Client: My target is a nucleotide-binding universal stress UspA family protein from Actinomycetota: MNEQEHPGPIVVGIDGSVRSVEALRWAADMARLTGAEVHAVTAWEVPVTIMLVPSYTEADYAREARAVLDRAVAEVQESAADVKIEKHLVQQRPALVLGERAENAQMLVLGSHGRGDLPGMHLGSTASYCVHHAPCPVVVVRGRPA

My starting minibinder is: MKQIPYKRNGSDYSLEIRESEDSILIVLEFDGEKYEVEIFFVKGKGDKEKNRELAMRIFNAMAELLKEEEEKQ

Predicted complex (target, then binder):
Amino acid sequence: MNEQEHPGPIVVGIDGSVRSVEALRWAADMARLTGAEVHAVTAWEVPVTIMLVPSYTEADYAREARAVLDRAVAEVQESAADVKIEKHLVQQRPALVLGERAENAQMLVLGSHGRGDLPGMHLGSTASYCVHHAPCPVVVVRGRPA
Amino acid sequence: MKQIPYKRNGSDYSLEIRESEDSILIVLEFDGEKYEVEIFFVKGKGDKEKNRELAMRIFNAMAELLKEEEEKQ
């Protein structure tokens, strides 16, 4: 009789910040030791202010988001050859997509701050939302304090 | 917050743990390298022993990673 054991993937939010790449590195290291998959998720959306820059399009935002995700994964994958990192690019608010992915994740891994967060905040807005609402444990990688 | 000396394979680590109702903060330092993570558990499903077990598994994995980096020089 075969029973299937599936610890869910480790889901990581990637927005291009140094802290998000550190979070991905941490998750890849954990996955290497446990055999888990890593799902690297970048969320993007078109701001309402796009009409103020007529030559900048939705495709431009998508392309930038793709580049962010690709660079972060490539950087980490160089030292994590045995870890399966799946890339997921989603047009949606970050906290919403991360909450949805967390439904089937063993843990959600985030940096303490993202690109748009103010310096001096204890915890960035995306991370704060996830720690209060995610249906799985949330690991916040706080980076390298002095 | 408590700082607890931790020895593994003859090496000295500095461990700092802060446990709260829904989270555990881990600060692990070895030879000038530091990992700092905070683990937030699902609210309302707290089994403190299970939460501590997860935190200890994460801590042990972090210590292993720091050791591996040292061995690579």

Where does it sit?

Consultant: Its fourth strand pairs with the target strand running from V138 to R142, and its helix lies against target W26, M30 and L33. All structures and binding effects here are computed, not measured. Mutations are always in the binder, and the residues they touch are the target's.

Client: E36 shares a backbone hydrogen bond with R142. F40 shares one with V138 and rests on V131 and V140. Give me a call on E36->R/F40->E: keep, cut, or indifferent?

Consultant: Cut; predicted binding worsens sharply, and no reliable pose emerges. Arginine may repel R142, and glutamate probably suits the valine patch poorly.

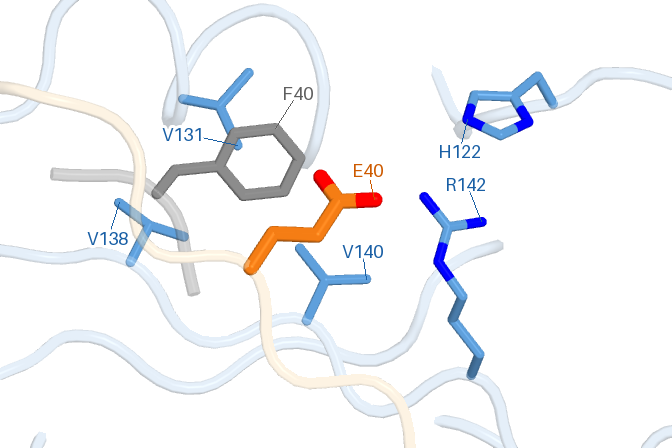
F40->E on the earlier pose near target V131 and V140, with the old side chain gray, the new orange and the target blue. Only one of the repeated predictions is pictured each time, with dashes for its possible hydrogen bonds; only those that persist from model to model count as bonds in the text.

Client: L25 has no stable contact, and E68 forms a salt bridge with R32. Does L25->W/E68->Q hold onto the target as well as before?

Consultant: Yes, about as well in the prediction, so it isn't adopted. W25 reaches H122 and R142, and Q68 hydrogen-bonds to R32. New packing may offset the lost charge pair.

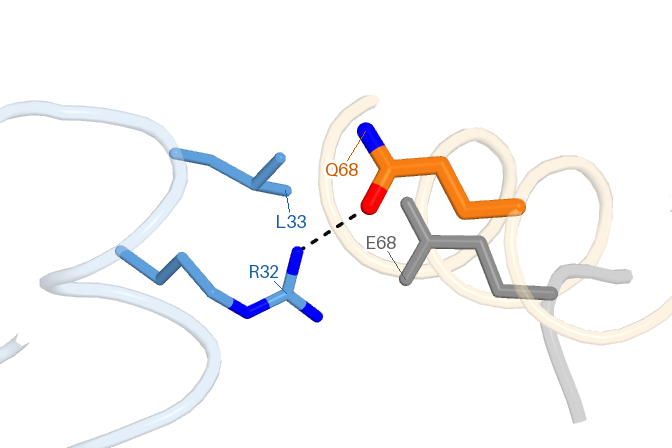
E68->Q beside target R32 and L33.

Client: V42 sits on P135, C136 and P137, while M62 grazes W26 and M30. Does V42->F/M62->F make the binder stick better?

Consultant: No, modelled binding is far worse. F42 meets A134, P135 and C136 but misses P137, and F62 meets W26. Binder V37 loses V141, so the added bulk may displace the strand.

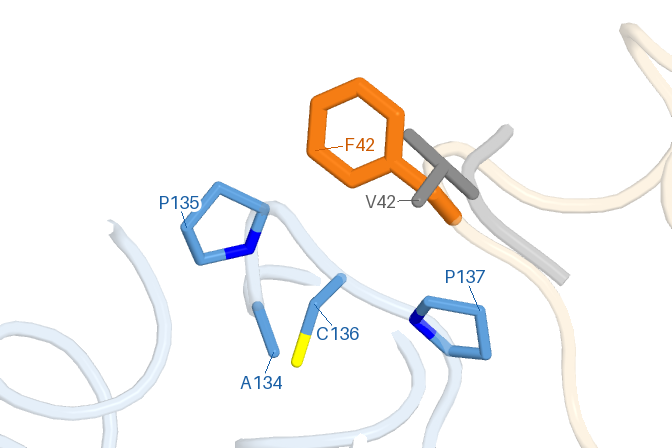
V42->F beside target A134 through P137.

Client: E36 pairs with R142, and V37 touches W26 and V141. What's your call on E36->D/V37->I?

Consultant: Indifferent; predicted binding is flat, and the starting design stays. D36 retains the backbone bond, and I37 adds V139. Both preserve the original chemistry, which probably explains the tolerance.

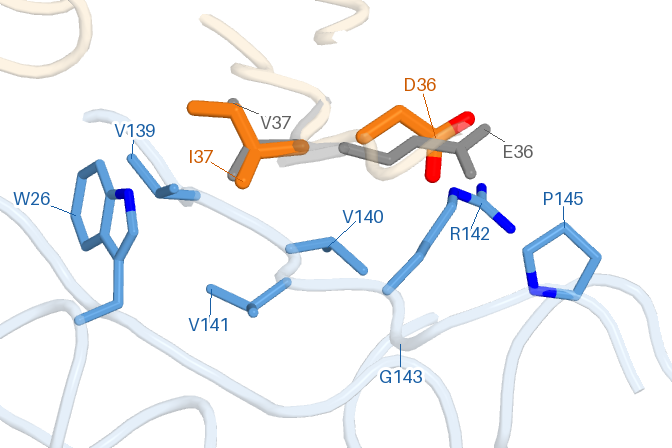
E36->D/V37->I near target W26, V139, V141 and R142.

Client: A61 touches M30, and E64 has no lasting partner. Does A61->D/E64->Q hold on as well?

Consultant: Yes, and it is predicted to hold better, becoming the best design so far. D61 keeps M30, and both new residues reach L33. Binder I58 gains M30 and M62 gains W26, though V37 loses V141. The helix may sit more snugly, but I can't credit either mutation alone.

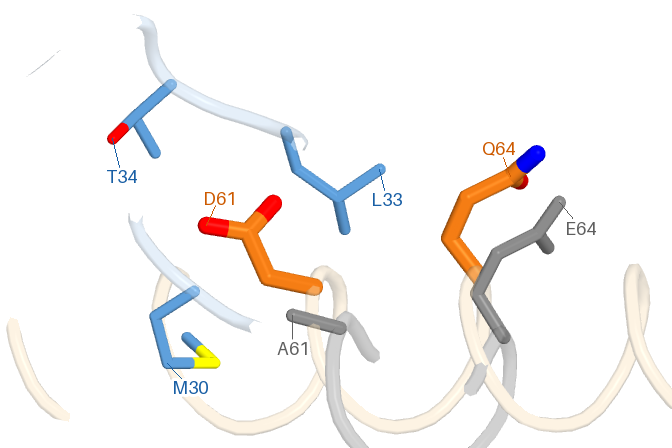
A61->D/E64->Q near target M30, L33 and T34.

Client: On that new base, Y35 lies against G143 and R144, and E68 bridges to R32. Does Y35->K/E68->R improve the grip?

Consultant: No, it makes predicted binding worse. K35 has no stable contact, while R68 touches L33 but sits near the positive R32. Lost ring packing and charge repulsion are both plausible costs.

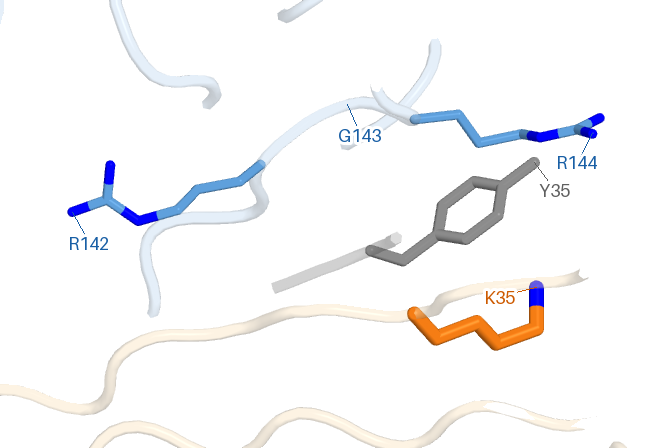
Y35->K near target G143 and R144.

Client: With Y35 on those same partners and K43 on H132, is Y35->R/K43->Q a keep, a cut, or indifferent?

Consultant: Cut; computed binding worsens. Q43 still touches H132, but R35 only brushes G143. Like the lysine design, this suggests that a flexible positive chain replaces the ring poorly.

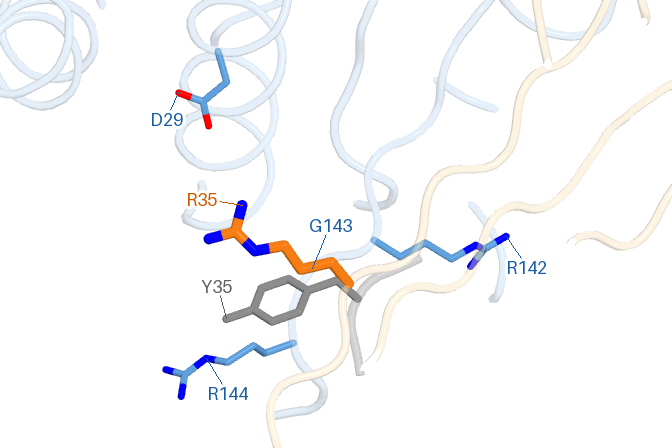
Y35->R near target D29, G143 and R144.

Client: K43 touches H132, and L65 rests on D29 and L33. Does K43->V/L65->F hold on as well as the best design so far?

Consultant: No, it is expected to hold far less well, with no dependable pose to explain why. Phenylalanine might crowd the target helix, or valine might be too short to reach H132.

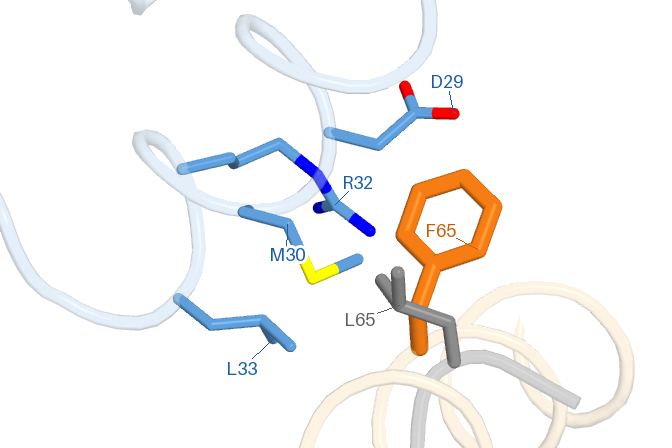
L65->F near target D29, M30 and L33.

Client: Y35 contacts G143 and R144, while N51 has no regular partner. Does Y35->F/N51->D stick better?

Consultant: Yes, it improves predicted binding, and both mutations carry forward. F35 lies against W26, V141 and G143, D51 just grazes P137, and binder I58 trades M30 for M107. Without its hydroxyl, the ring may settle more easily among nonpolar groups, although D51 could also contribute.

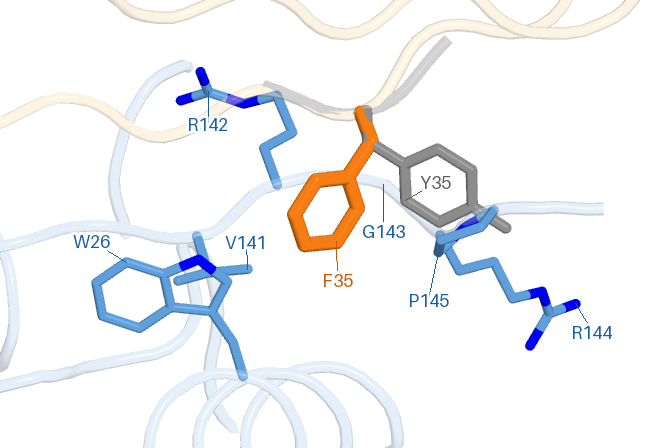
Y35->F near target W26, V141 and G143.

Client: Now V37 touches W26, while F40 covers V131 and V140 and bonds to V138. Your call on V37->I/F40->P?

Consultant: Cut; modelled binding falls steeply, with no credible pose. Proline lacks the backbone NH used in strand pairing and removes the aromatic ring too. It is the likelier cause, since I37 is tolerated in an earlier design.

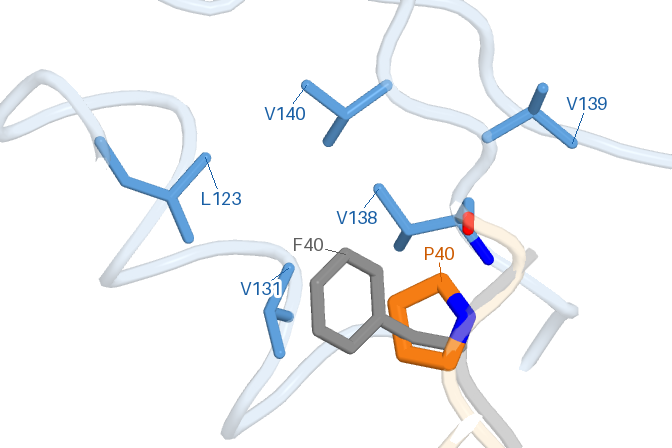
F40->P on the earlier pose, near target V131, V138 and V140.

Client: E36 has both a backbone bond and a salt bridge with R142, and F40 covers its valines. Does E36->Q/F40->Y hold on as well?

Consultant: Yes, about as well by prediction, so the best design so far stands. Q36 loses the salt bridge but keeps the backbone bond, and Y40 preserves the ring's contacts. The negative charge at 36 seems dispensable.

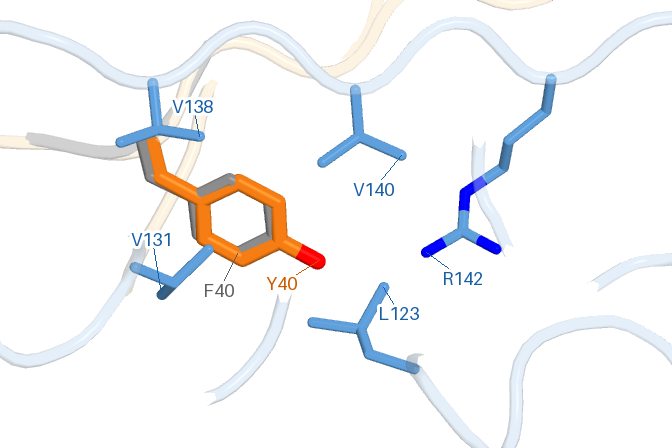
F40->Y near target V131, V138 and V140.

Client: F40 has those same contacts, and D61 touches M30 and L33. Does F40->V/D61->F stick better?

Consultant: No, predicted binding is much worse. F61 adds target T34, but V40 loses V140 despite keeping its backbone bond. Binder I39 and V42 also shed contacts. Valine may underfill the patch, or the new ring may push the binder out of position.

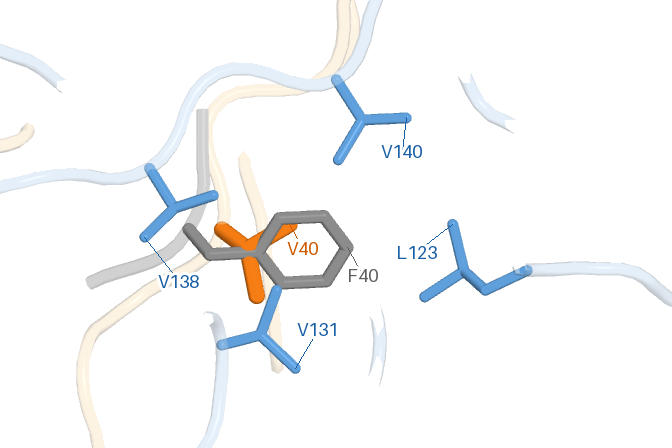
F40->V near target V131, V138 and V140.

Client: Binder F30 makes no consistent contact, while M62 rests on target W26 and M30. Keep, cut, or indifferent on F30->W/M62->E?

Consultant: Cut; expected binding worsens. W30 finds no partner either, and E62 replaces the packing with a hydrogen bond to W26. That bond probably doesn't repay placing a charge on a greasy surface, though W30 might also disturb the binder's fold.

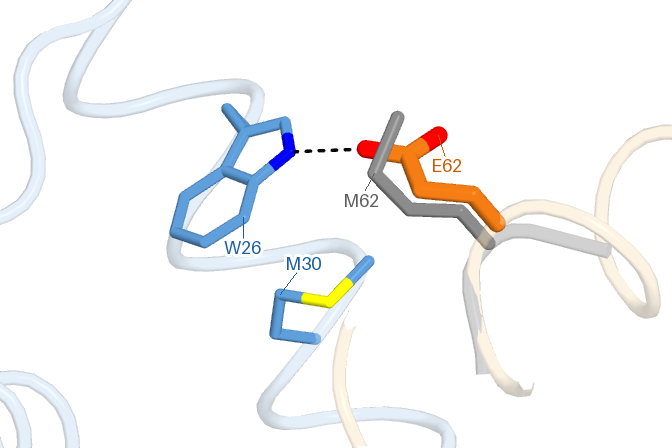
M62->E beside target W26 and M30.

Client: R57 hydrogen-bonds to Q106, and I58 touches W26 and M107. Does R57->Q/I58->Y hold on as well?

Consultant: No, its predicted hold is far weaker. Q57 loses Q106, Y58 keeps only M107, and binder D61 leaves M30. Glutamine may lack the reach, and tyrosine may be too large to seat the helix.

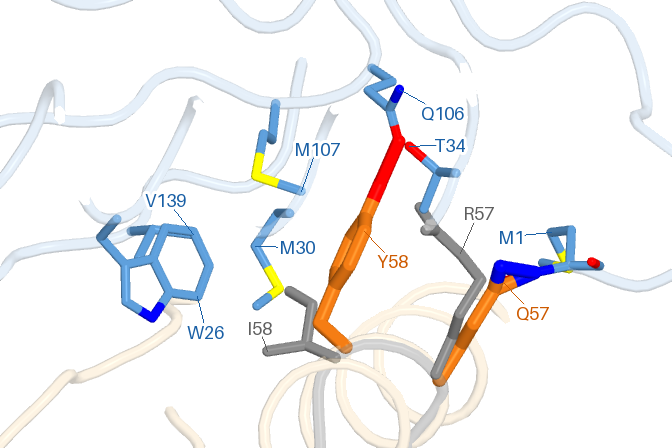
R57->Q/I58->Y near target W26, Q106 and M107.

Client: Binder K34 skims R142 through R144, and D51 skims P137. Does K34->A/D51->P stick better?

Consultant: No, it makes computed binding worse. A34 gains a backbone bond with R144, but P51 has no stable contact and binder I58 loses M107. Proline may distort the helix enough to outweigh the added bond.

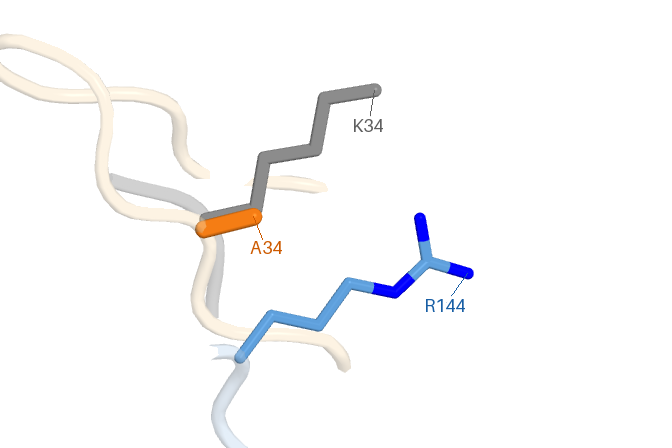
K34->A beside target R144.

Client: V37 touches W26, and F41, in a loop, has no persistent contact. Your call on V37->I/F41->P?

Consultant: Cut; predicted binding worsens. I37 adds V139 and V141, and binder E36 gains a backbone bond with G143, but I39 loses V139 and I58 loses M107. P41 still has no partner, so it may act by bending the backbone beside F40.

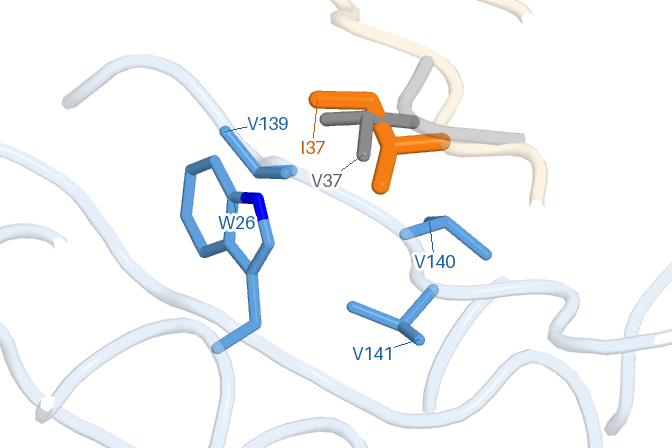
V37->I near target W26, V139 and V141.

Client: Which design is best overall?

Consultant: The one carrying Y35->F/N51->D/A61->D/E64->Q, with a confidently modelled interface and far better predicted binding than the start: MKQIPYKRNGSDYSLEIRESEDSILIVLEFDGEKFEVEIFFVKGKGDKEKDRELAMRIFNDMAQLLKEEEEKQ

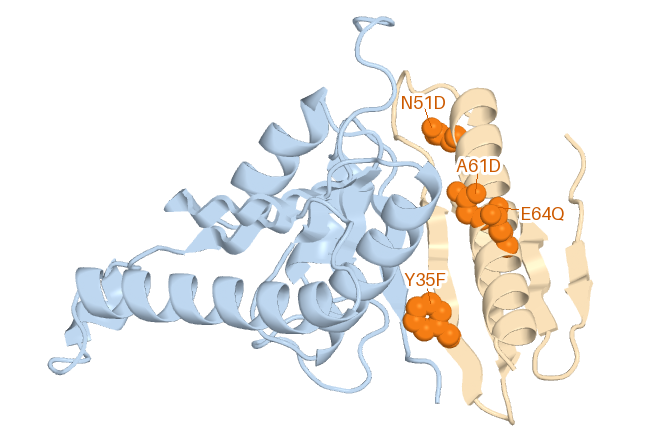
The final complex, with the target pale blue, the binder pale orange and the mutated side chains as orange spheres.

Client: So what does this target want from a binder?

Consultant: The predictions favor a strand whose positions 36, 38 and 40 pair through their backbones with target R142, V140 and V138. Around it they favor nonpolar side chains: phenylalanine at 35, phenylalanine or tyrosine at 40, and compact V37, I39 and V42. Position 36 accepts glutamate, aspartate or glutamine.

On the binder helix, they favor hydrophobic L54, I58, M62 and L65 over target P137, M107, W26, M30 and L33. R57 reaches target Q106, while polar D61 and Q64 fit beside L33.

They discourage positive charge at 35 or facing the target's arginines, negative charge at 40 or 62, bulky rings at 42, 58, 61, 62 or 65, and proline at 40, 41 or 51. These mutations all come in pairs, so each single-position preference remains an inference.